# Fitting a nanobody to Anaerococcus phosphoserine phosphatase

This site on phosphoserine phosphatase from Anaerococcus poses a problem of mixed chemistry. Its strands, helices and loops place hydrophobic side chains among charged ones, so a binder has to cover greasy surface while compensating any polar group that it cuts off from water.

The target sequence: MQKNKAAFFDIDGTLFRNSLLIEHYFLMTKDGILDKENWEKNVKPLYQKYQDRKGPYEDYLDKASLLYQKNLKGIDKKTINIYAKKVIENNQSKIYRVTKNALEYHKKMGYKIFVISGSPDFLVRDFAKIYGADHTIATKYIFDDKDKFTGKILPMWDSKNKKKSIDFLTEKYNIDLENSHAYGDTNGDFSMFEKVGNAHAINPSYELIERLYNNKKLREKTKIHVERKDVNYTFLLSDLNVDFHQF

The starting nanobody (VHH): EVQLVESGGGLVKPGGSLRLSCAASGFTFDDYEMAWFRQAPGKEREFVSAIDVNGYTEYARSVKGRFTISRDNAKNSLYLQMNSLRAEDTAVYYCAAKYLGDTDLTIDGYDYWGQGTLVTVSS

Structure prediction before any mutation:
């Protein structure tokens, strides 16, 4: 049987122009479901530091995600899902065009479309349905028998778990990884790039580009996509001079 | 080859107890959420209970408080302790496995299934 080709996609910062988790956190806080004082004291300064270019993107995301997980504890599943639906409705057009076009092209050419995301499963599930993914894997949020969020998760944001997920999907769908593609933007996506023949970094973070640049094989094969509002630049990583911002 | 083999079914009187077992092979047991489903004659297969890799459990409302799911990762085994059995618990019970993090909440999200074991609760 001929092997299938696949395209692996992250969501946050790759297909979606922002973080689904952050949008959900913000909306629930804005509507008074989550504590506004905690947002002002602990979350807003993290965002401001990143916006002022005083800290790297992944530091902001990591810290905001931990605060979200902590502050979401005890919130009922129904409310979480109502707000997840609102986030999708309000933000589904906020996508990177280069990534959406790649996804649609791969679908047209008969590739399996896989989503592997570190974002919450209740957000990723509905977002990924818009694009017709063949299989979607995300961070599982654990609810108790009263349908309240326990504060516990089974994460999918790190390279180890993403590597395991690729291996699972490859076996299940008989995937030819050498002729397959991966799209990501942060360090957690590095293992996807190692596994596939065609690696695509979308507006990559400091941490990801540093690892790619310092890995000879990946430096030679990875395409970098930088999407502006009205133009996309595509480069081979090997053709770039990379200057890392000091903080 | 993946195999899930259920055992421990049988005939039991109302109010009695049974313990079901499922022996798993052919996959990395620790990477899968394990579940029990059941199917009564003429009815659709329905969720009973699930347990993830870290031991977090979920129960259908109809069995909560009476059934206890557990897993032994060292033995690649899944268990269902069924207490206070009722006539409506009569069904074929199936062991199922779903890859960790799979967002499909439907029965179609389960990758592997056993052949089933019959539980009959009758006077």
């Amino acid at each position: 049987m001929q092997k299938n080709k696949a395209a692996f996609f992250d969501i946050d910062g790759t297909l979606f122009r922002n973080s689904l988790l952050i949008e959900h956190y913000f909306l629930m806080t804005k509507d008074g479901i989550l504590d506004k004082e905690n947002w002002e004291k602990n979350v807003k300064p993290l965002y401001q530091k990143y916006q002022d270019r005083k800290g790297p993107y992944e530091d902001y995301l990591d810290k905001a995600s931990l605060l979200y997980q902590k502050n979401l504890k005890g919130i009922d599943k129904k409310t979480i899902n109502i707000y997840a639906k609102k986030v999708i409705e309000n933000n589904q057009s906020k996508i990177y065009r280069v990534t959406k076009n790649a996804l649609e092209y791969h679908k047209k050419m008969g590739y399996k479309i896989f989503v592997i995301s570190g974002s919450p499963d209740f957000l990723v599930r509905d977002f990924a349905k818009i694009y017709g993914a063949d299989h979607t894997i995300a961070t599982k949020y654990i609810f108790d028998d009263k349908d309240k969020f326990t504060g516990k998760i089974l994460p999918m944001w790190d390279s180890k778990n993403k590597k395991k997920s690729i291996d699972f999907l490859t076996e299940k769908y008989n995937i030819d990884l050498e002729n397959s593609h991966a799209y990501g933007d942060t360090n957690g996506d590095f293992s996807m790039f190692e596994k596939v023949g065609n690696a695509h970094a979308i507006n990559p973070s400091y941490e990801l580009i540093e690892r790619l640049y310092n890995n000879k094989k990946l430096r030679e094969k990875t395409k970098i996509h930088v999407e502006r509002k009205d133009v996309n630049y595509t480069f081979l990583l090997s053709d770039l001079n990379v200057d890392f911002h000091q903080f | 080859e993946v195999q899930l083999v259920e055992s421990g079914g049988g005939l039991v009187k109302p109010g009695g107890s049974l313990r079901l077992s499922c022996a798993a092979s052919g996959f990395t047991f620790d990477d899968y959420e394990m579940a029990w489903f059941r199917q009564a004659p003429g009815k659709e297969r329905e969720f009973v209970s699930a347990i993830d890799v870290n031991g977090y459990t979920e129960y259908a409302r109809s069995v909560k408080g009476r059934f206890t799911i557990s897993r032994d990762n060292a033995k690649n085994s899944l268990y269902l302790q069924m207490n206070s059995l009722r006539a409506e618990d009569t069904a074929v019970y199936y062991c199922a496995a779903k890859y960790l993090g799979d967002t499909d909440l439907t029965i179609d999200g389960y990758d592997y299934w056993g052949q089933g074991t019959l539980v009959t609760v009758s006077s």

All structures and binding outcomes here are computed, and none comes from an assay. Residues are numbered sequentially along each chain, without an antibody numbering scheme. Every swap is in the binder, and each variant is made from and compared with the running best, initially the starting nanobody.

## CDR3 along the target strand

What happens when CDR3 loses a methyl group through T103S?

Result: The swap is expected to reduce affinity greatly and is dropped. Binder T103 nestles against target D121, R125, T136 and A138, hydrogen bonding to R125 and the backbone of T136. With serine, the binder cannot be placed reliably. Since serine retains a hydroxyl, the loss of threonine's branched shape is the likely cause.

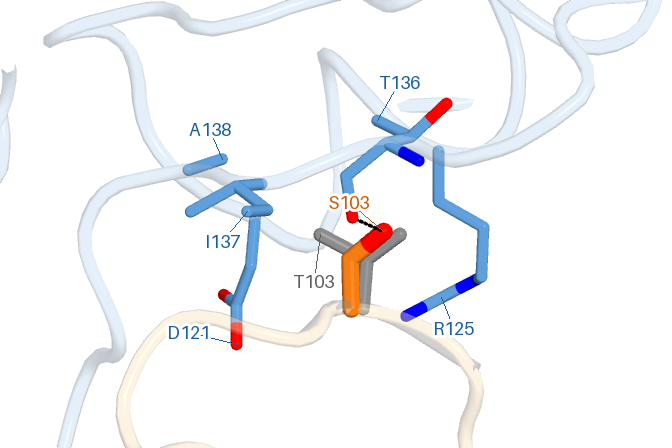
T103S near target D121, R125, T136 and A138, with the old side chain gray, the new one orange and target residues blue. Each close-up shows one of several predicted models, with close polar atoms joined by dashes; the text counts only contacts that most of the models share.

What does D102T do at the neighboring position?

Result: It is expected to enhance affinity greatly, and this variant becomes the running best. Both side chains touch target H135 and hydrogen bond to it, so the contacts do not explain the gain. A neutral hydroxyl may supply that bond at a lower cost in shed water than a carboxylate.

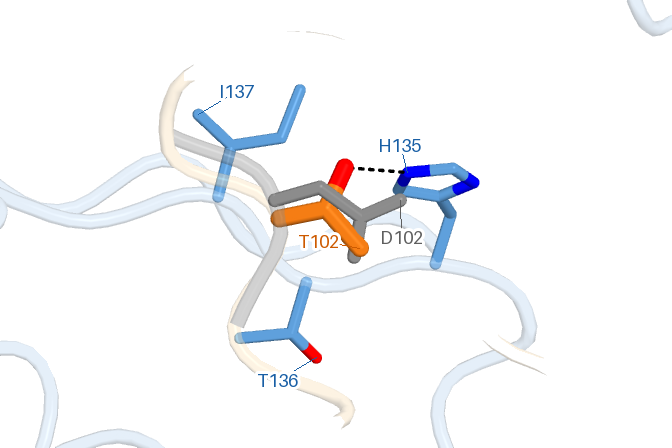
D102T beside target H135, T136 and I137.

How do Y56D, T102D, L105P and D108R fare together?

Result: The set is expected to reduce affinity sharply and is discarded. Binder D56 trades tyrosine's contacts with target I142 and K152 for a salt bridge to K152, P105 only grazes target R125, and position 108 still has no lasting partner. Binder D102 keeps its bond to target H135, but reverses a favorable swap, making it a plausible contributor to the loss.

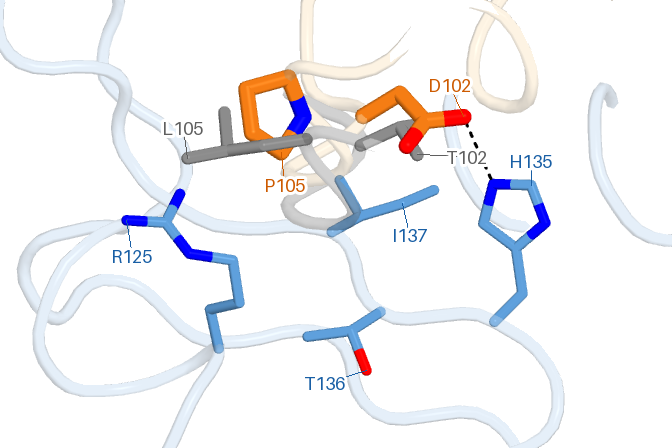
T102D and L105P with target R125, H135, T136 and I137.

## Beside the target's lysines and arginine

What does the CDR2 swap Y56D do alone?

Result: Predicted affinity is about the same, and the running best stands. Aspartate still touches target I142 and forms a salt bridge with target K152, while binder K64 gains one with target D145. These charge pairs may offset the missing ring.

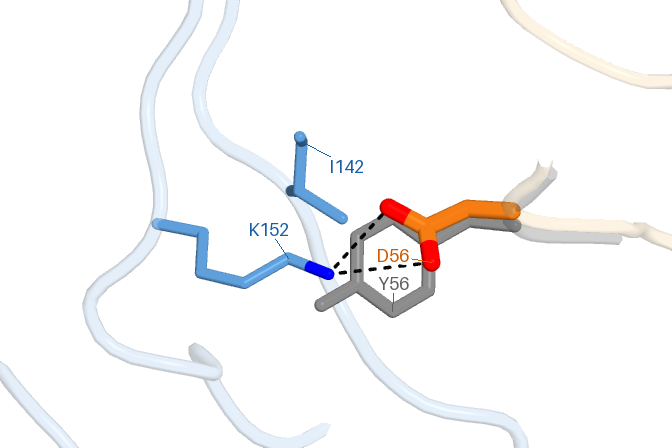
Y56D next to target I142 and K152.

What follows when D31N removes a charge from CDR1?

Result: Little change in affinity is expected, so D31 stays. Its salt bridge to target K164 gives way to a glancing contact from asparagine. The bridge may be worth little because water competes for both charges.

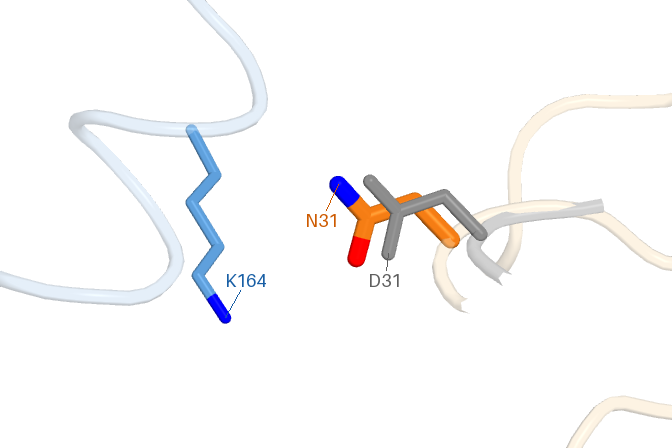
D31N near target K164.

How does the design respond to L105T in CDR3?

Result: Modelled affinity holds roughly level, and L105 is retained. Leucine lies against target R125, whereas the shorter threonine scarcely reaches it. This contact appears to contribute little.

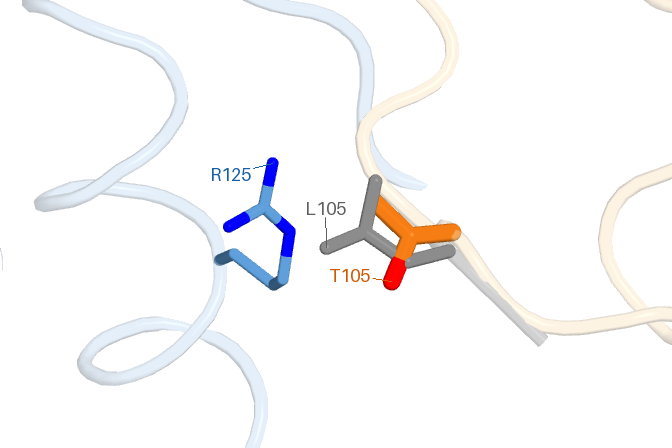
L105T beside target R125.

## CDR3 between helix and strand

What comes of combining E58N, Y99F, L100W and D108N?

Result: The combination is expected to enhance affinity, and all four swaps enter the running best. Binder L100 touches only target L154, while W100 spreads across L154, P155, M156 and N161. Binder F99 gives up tyrosine's hydrogen bond to the backbone of target K164, but rests against that residue as well as I137, S165 and F168. Neither new asparagine holds a stable target contact in this model. Broader burial of aromatic surface is a reasonable explanation, although no swap is isolated.

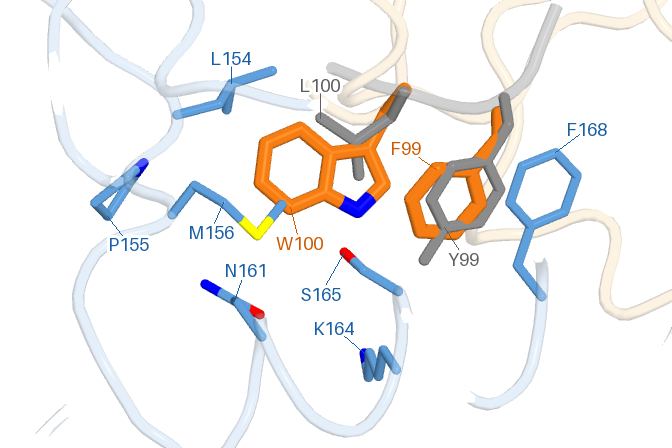
Y99F and L100W among target L154, P155, M156, N161, K164 and F168.

What is the effect of N54Y, G101E, T102I and D111Y?

Result: This variant is expected to reduce affinity greatly and is set aside. It yields no trustworthy binding geometry, so only the old contacts can be read. Binder G101 pairs its backbone with target A138, T102 hydrogen bonds to target H135, D111 meets target F168 and forms a salt bridge with target K172, and N54 brushes target L154. Glutamate might crowd the backbone pairing, or the removal of polar groups might matter, but these causes cannot be separated.

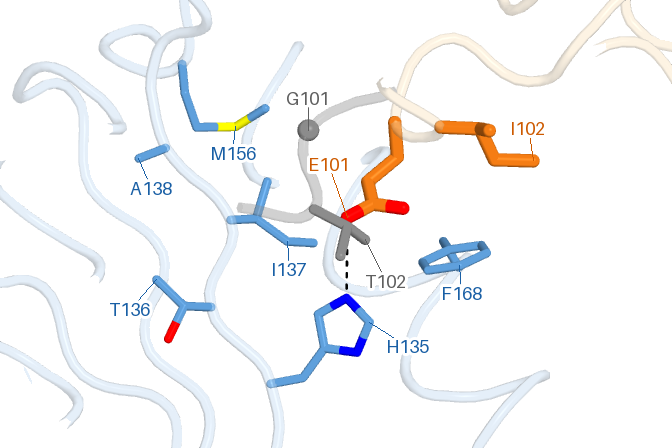
G101E and T102I with target H135, T136, I137 and A138.

## Across the three binding loops

What happens when D52L puts a hydrocarbon side chain in CDR2?

Result: The swap is expected to enhance affinity and joins the running best. Aspartate only skims target K140, I142 and L154. Leucine settles against K140 and I142, and binder N54 gains firmer contact with target L154. Isoleucine and the carbon stem of lysine probably offer a surface better suited to a nonpolar partner, despite the lysine's charge.

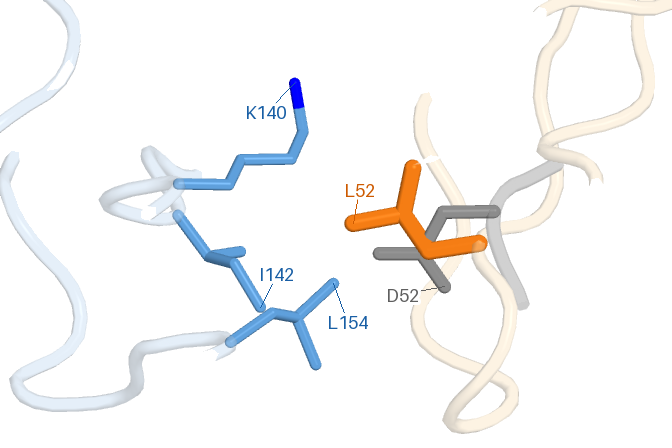
D52L beside target K140, I142 and L154.

How does a leucine fare in CDR3, as T103L?

Result: It is expected to reduce affinity, and T103 stays. Leucine keeps the backbone pairing with target T136 and reaches target V124, but loses contact with target I137, the hydrogen bond to target R125 and the hydroxyl's bond to T136. Binder Y56 also parts from target D144. A longer side chain that branches farther out may shift the loop.

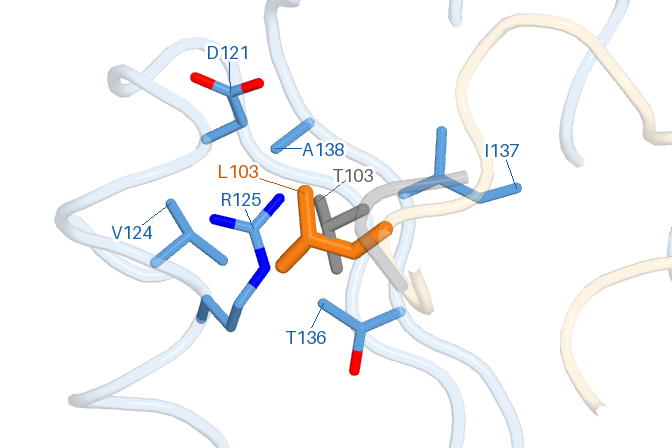
T103L among target D121, V124, R125, T136 and I137.

What does D31N do in the present running best?

Result: Affinity is again predicted to be about unchanged, and the swap is not kept. Binder D31 both leans on target K164 and forms a salt bridge with it, while asparagine makes only faint contact. The charge thus looks dispensable in both backgrounds.

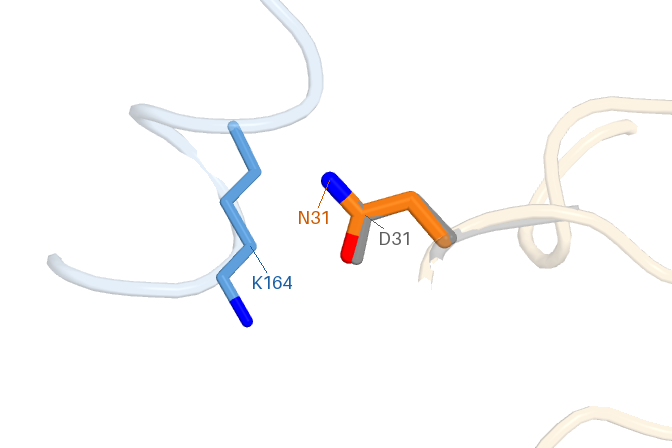
D31N alongside target K164.

What if T103V replaces the hydroxyl with a methyl group?

Result: The variant is expected to bind about as well, and threonine remains. Valine preserves the contacts with target D121, R125, T136, I137 and A138, along with the hydrogen bonds made by the binder's backbone. Only the side-chain bond to T136 disappears. Taken with serine and leucine, this suggests that a compact shape, branched at the beta carbon, matters more than the hydroxyl.

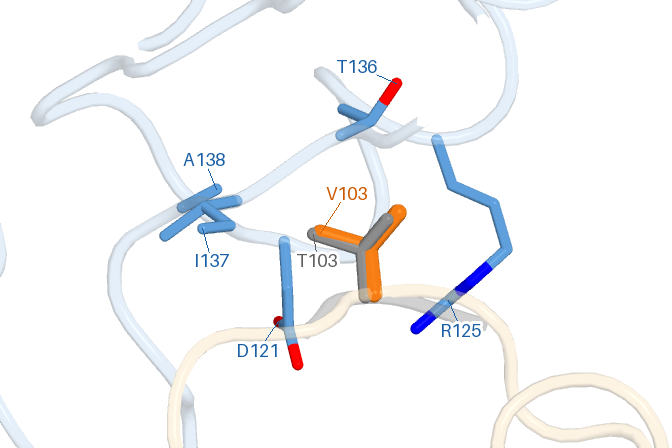
T103V among target D121, R125, T136, I137 and A138.

How do E33N, N54V, Y56H and T103E act as a group?

Result: They are expected to reduce affinity by a wide margin, and none is carried forward. Binder N33 loses the salt bridge to target K140, while V54 maintains contact with target L154. Binder H56 holds target I142 and bonds to the backbone of F143, but leaves D144 and T150. Binder E103 gains a salt bridge with target R125, yet loses target I137 and A138 and some of threonine's hydrogen bonding. A poor fit at 103 would agree with the single swaps there, though the other changes may share the blame.

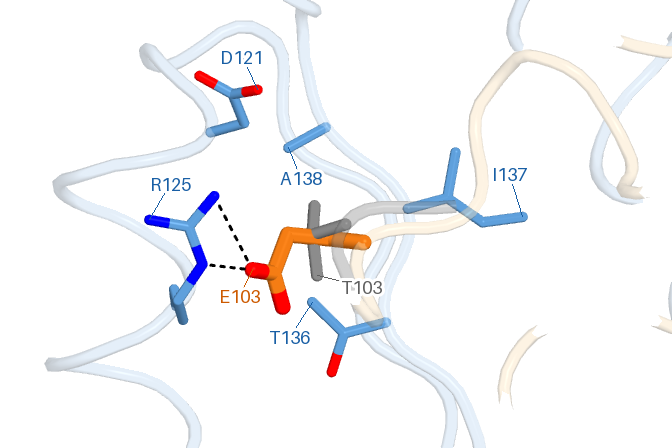
T103E with target D121, R125, T136, I137 and A138.

## Around the target helix bearing K164 and F168

What does W100K do by exchanging a ring system for a charged chain?

Result: Computed affinity hardly moves, and W100 is kept. Lysine gives up tryptophan's spread over target L154, P155 and M156, hydrogen bonds to target N161 and sits near the like charge of target K164. Meanwhile, binder L52 picks up target L154. The new contacts may compensate, and the tryptophan's large footprint does not appear essential.

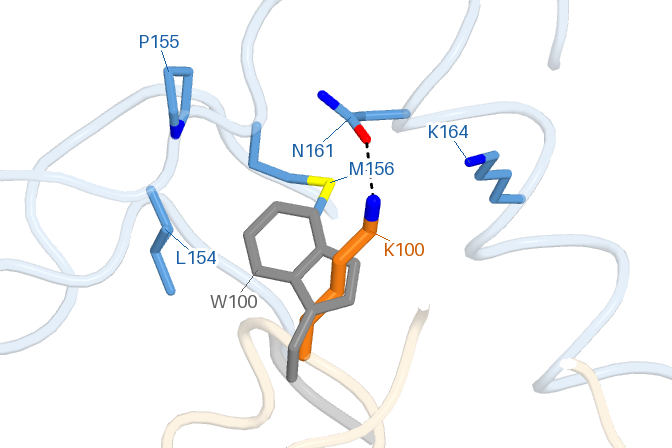
W100K near target L154, P155, M156, N161 and K164.

What about F99M, one position earlier?

Result: This swap is expected to reduce affinity, so F99 stays. Phenylalanine fits against target I137, K164, S165 and F168, of which methionine retains only F168. Elsewhere, binder Y56 moves from target D144 to K152, and binder D111 gains contact with target K172. A flat, rigid ring probably fills the space between strand and helix better than a flexible chain.

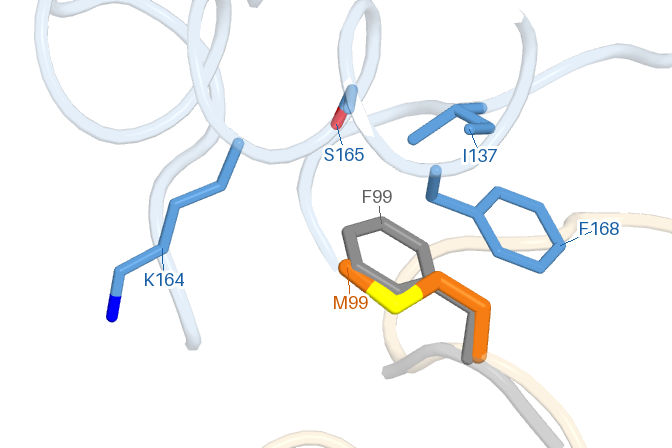
F99M among target I137, K164, S165 and F168.

How does the longer amide of D31Q compare with aspartate?

Result: No real shift in affinity is predicted, and the running best is unchanged. Glutamine remains against target K164 without the salt bridge. As with asparagine, a neutral polar residue seems sufficient.

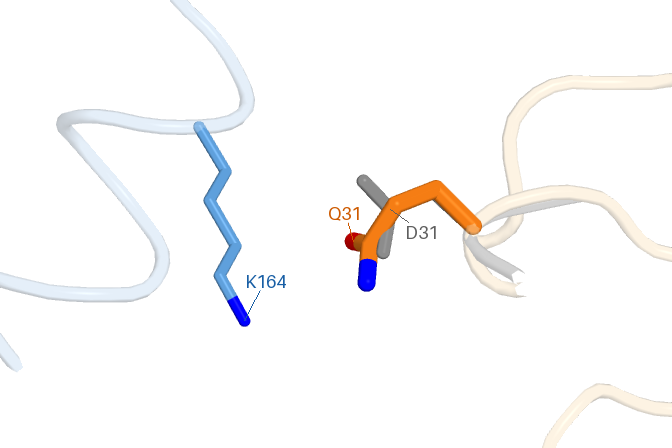
D31Q next to target K164.

What is the combined effect of Y56S, N58E, W100F and I107M?

Result: Expected affinity stays about level, and the set is not adopted. Binder S56 keeps target I142 but loses D144 and T150, while E58 lacks asparagine's hydrogen bonds to target F143 and D145. Binder F100 covers just M156 and N161 on the target, and position 107 has no persistent contact before or after. The contacts do not explain why a smaller interface does as well. These positions may be tolerant, or their effects may cancel.

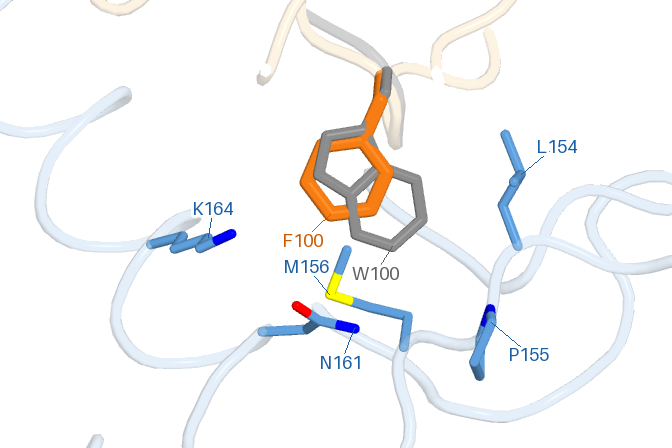
W100F with target L154, P155, M156 and N161.

## The whole interface

The overall best design carries D52L, E58N, Y99F, L100W, D102T and D108N, which together are expected to enhance affinity greatly over the start.

Its sequence: EVQLVESGGGLVKPGGSLRLSCAASGFTFDDYEMAWFRQAPGKEREFVSAILVNGYTNYARSVKGRFTISRDNAKNSLYLQMNSLRAEDTAVYYCAAKFWGTTDLTINGYDYWGQGTLVTVSS

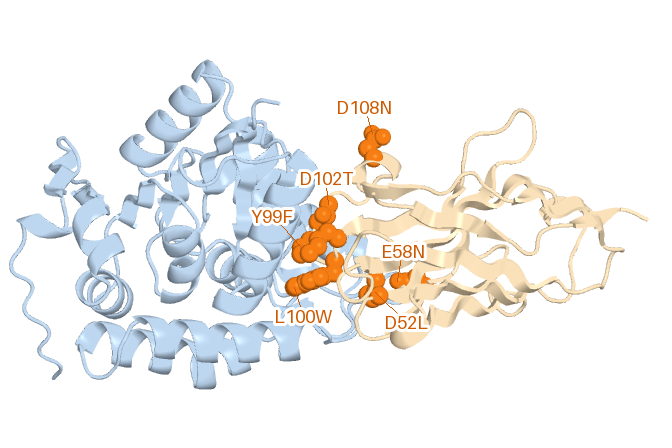
The final complex, with the target pale blue, the binder pale orange and side chains that differ from the start as orange spheres.

What does this target want from a binder?

The predictions favor a CDR3 that follows the target strand from H135 to A138, pairing with its backbone through binder G101 and T103. At binder position 102, threonine is strongly preferred to aspartate. Position 103 suits a compact, beta-branched threonine or valine, and position 99 suits an aromatic ring between target I137 and F168. In CDR2, leucine is preferred to aspartate at 52, against target K140 and I142.

The models allow more freedom at binder positions 31, 56, 100 and 105, where single swaps alter contacts with little predicted effect on affinity. They argue against serine or leucine at 103 and methionine at 99. It is also prudent to avoid glutamate at 103 and to retain binder G101, along with the salt bridges from binder E33 and D111 to target K140 and K172, although that advice rests only on variants with several swaps.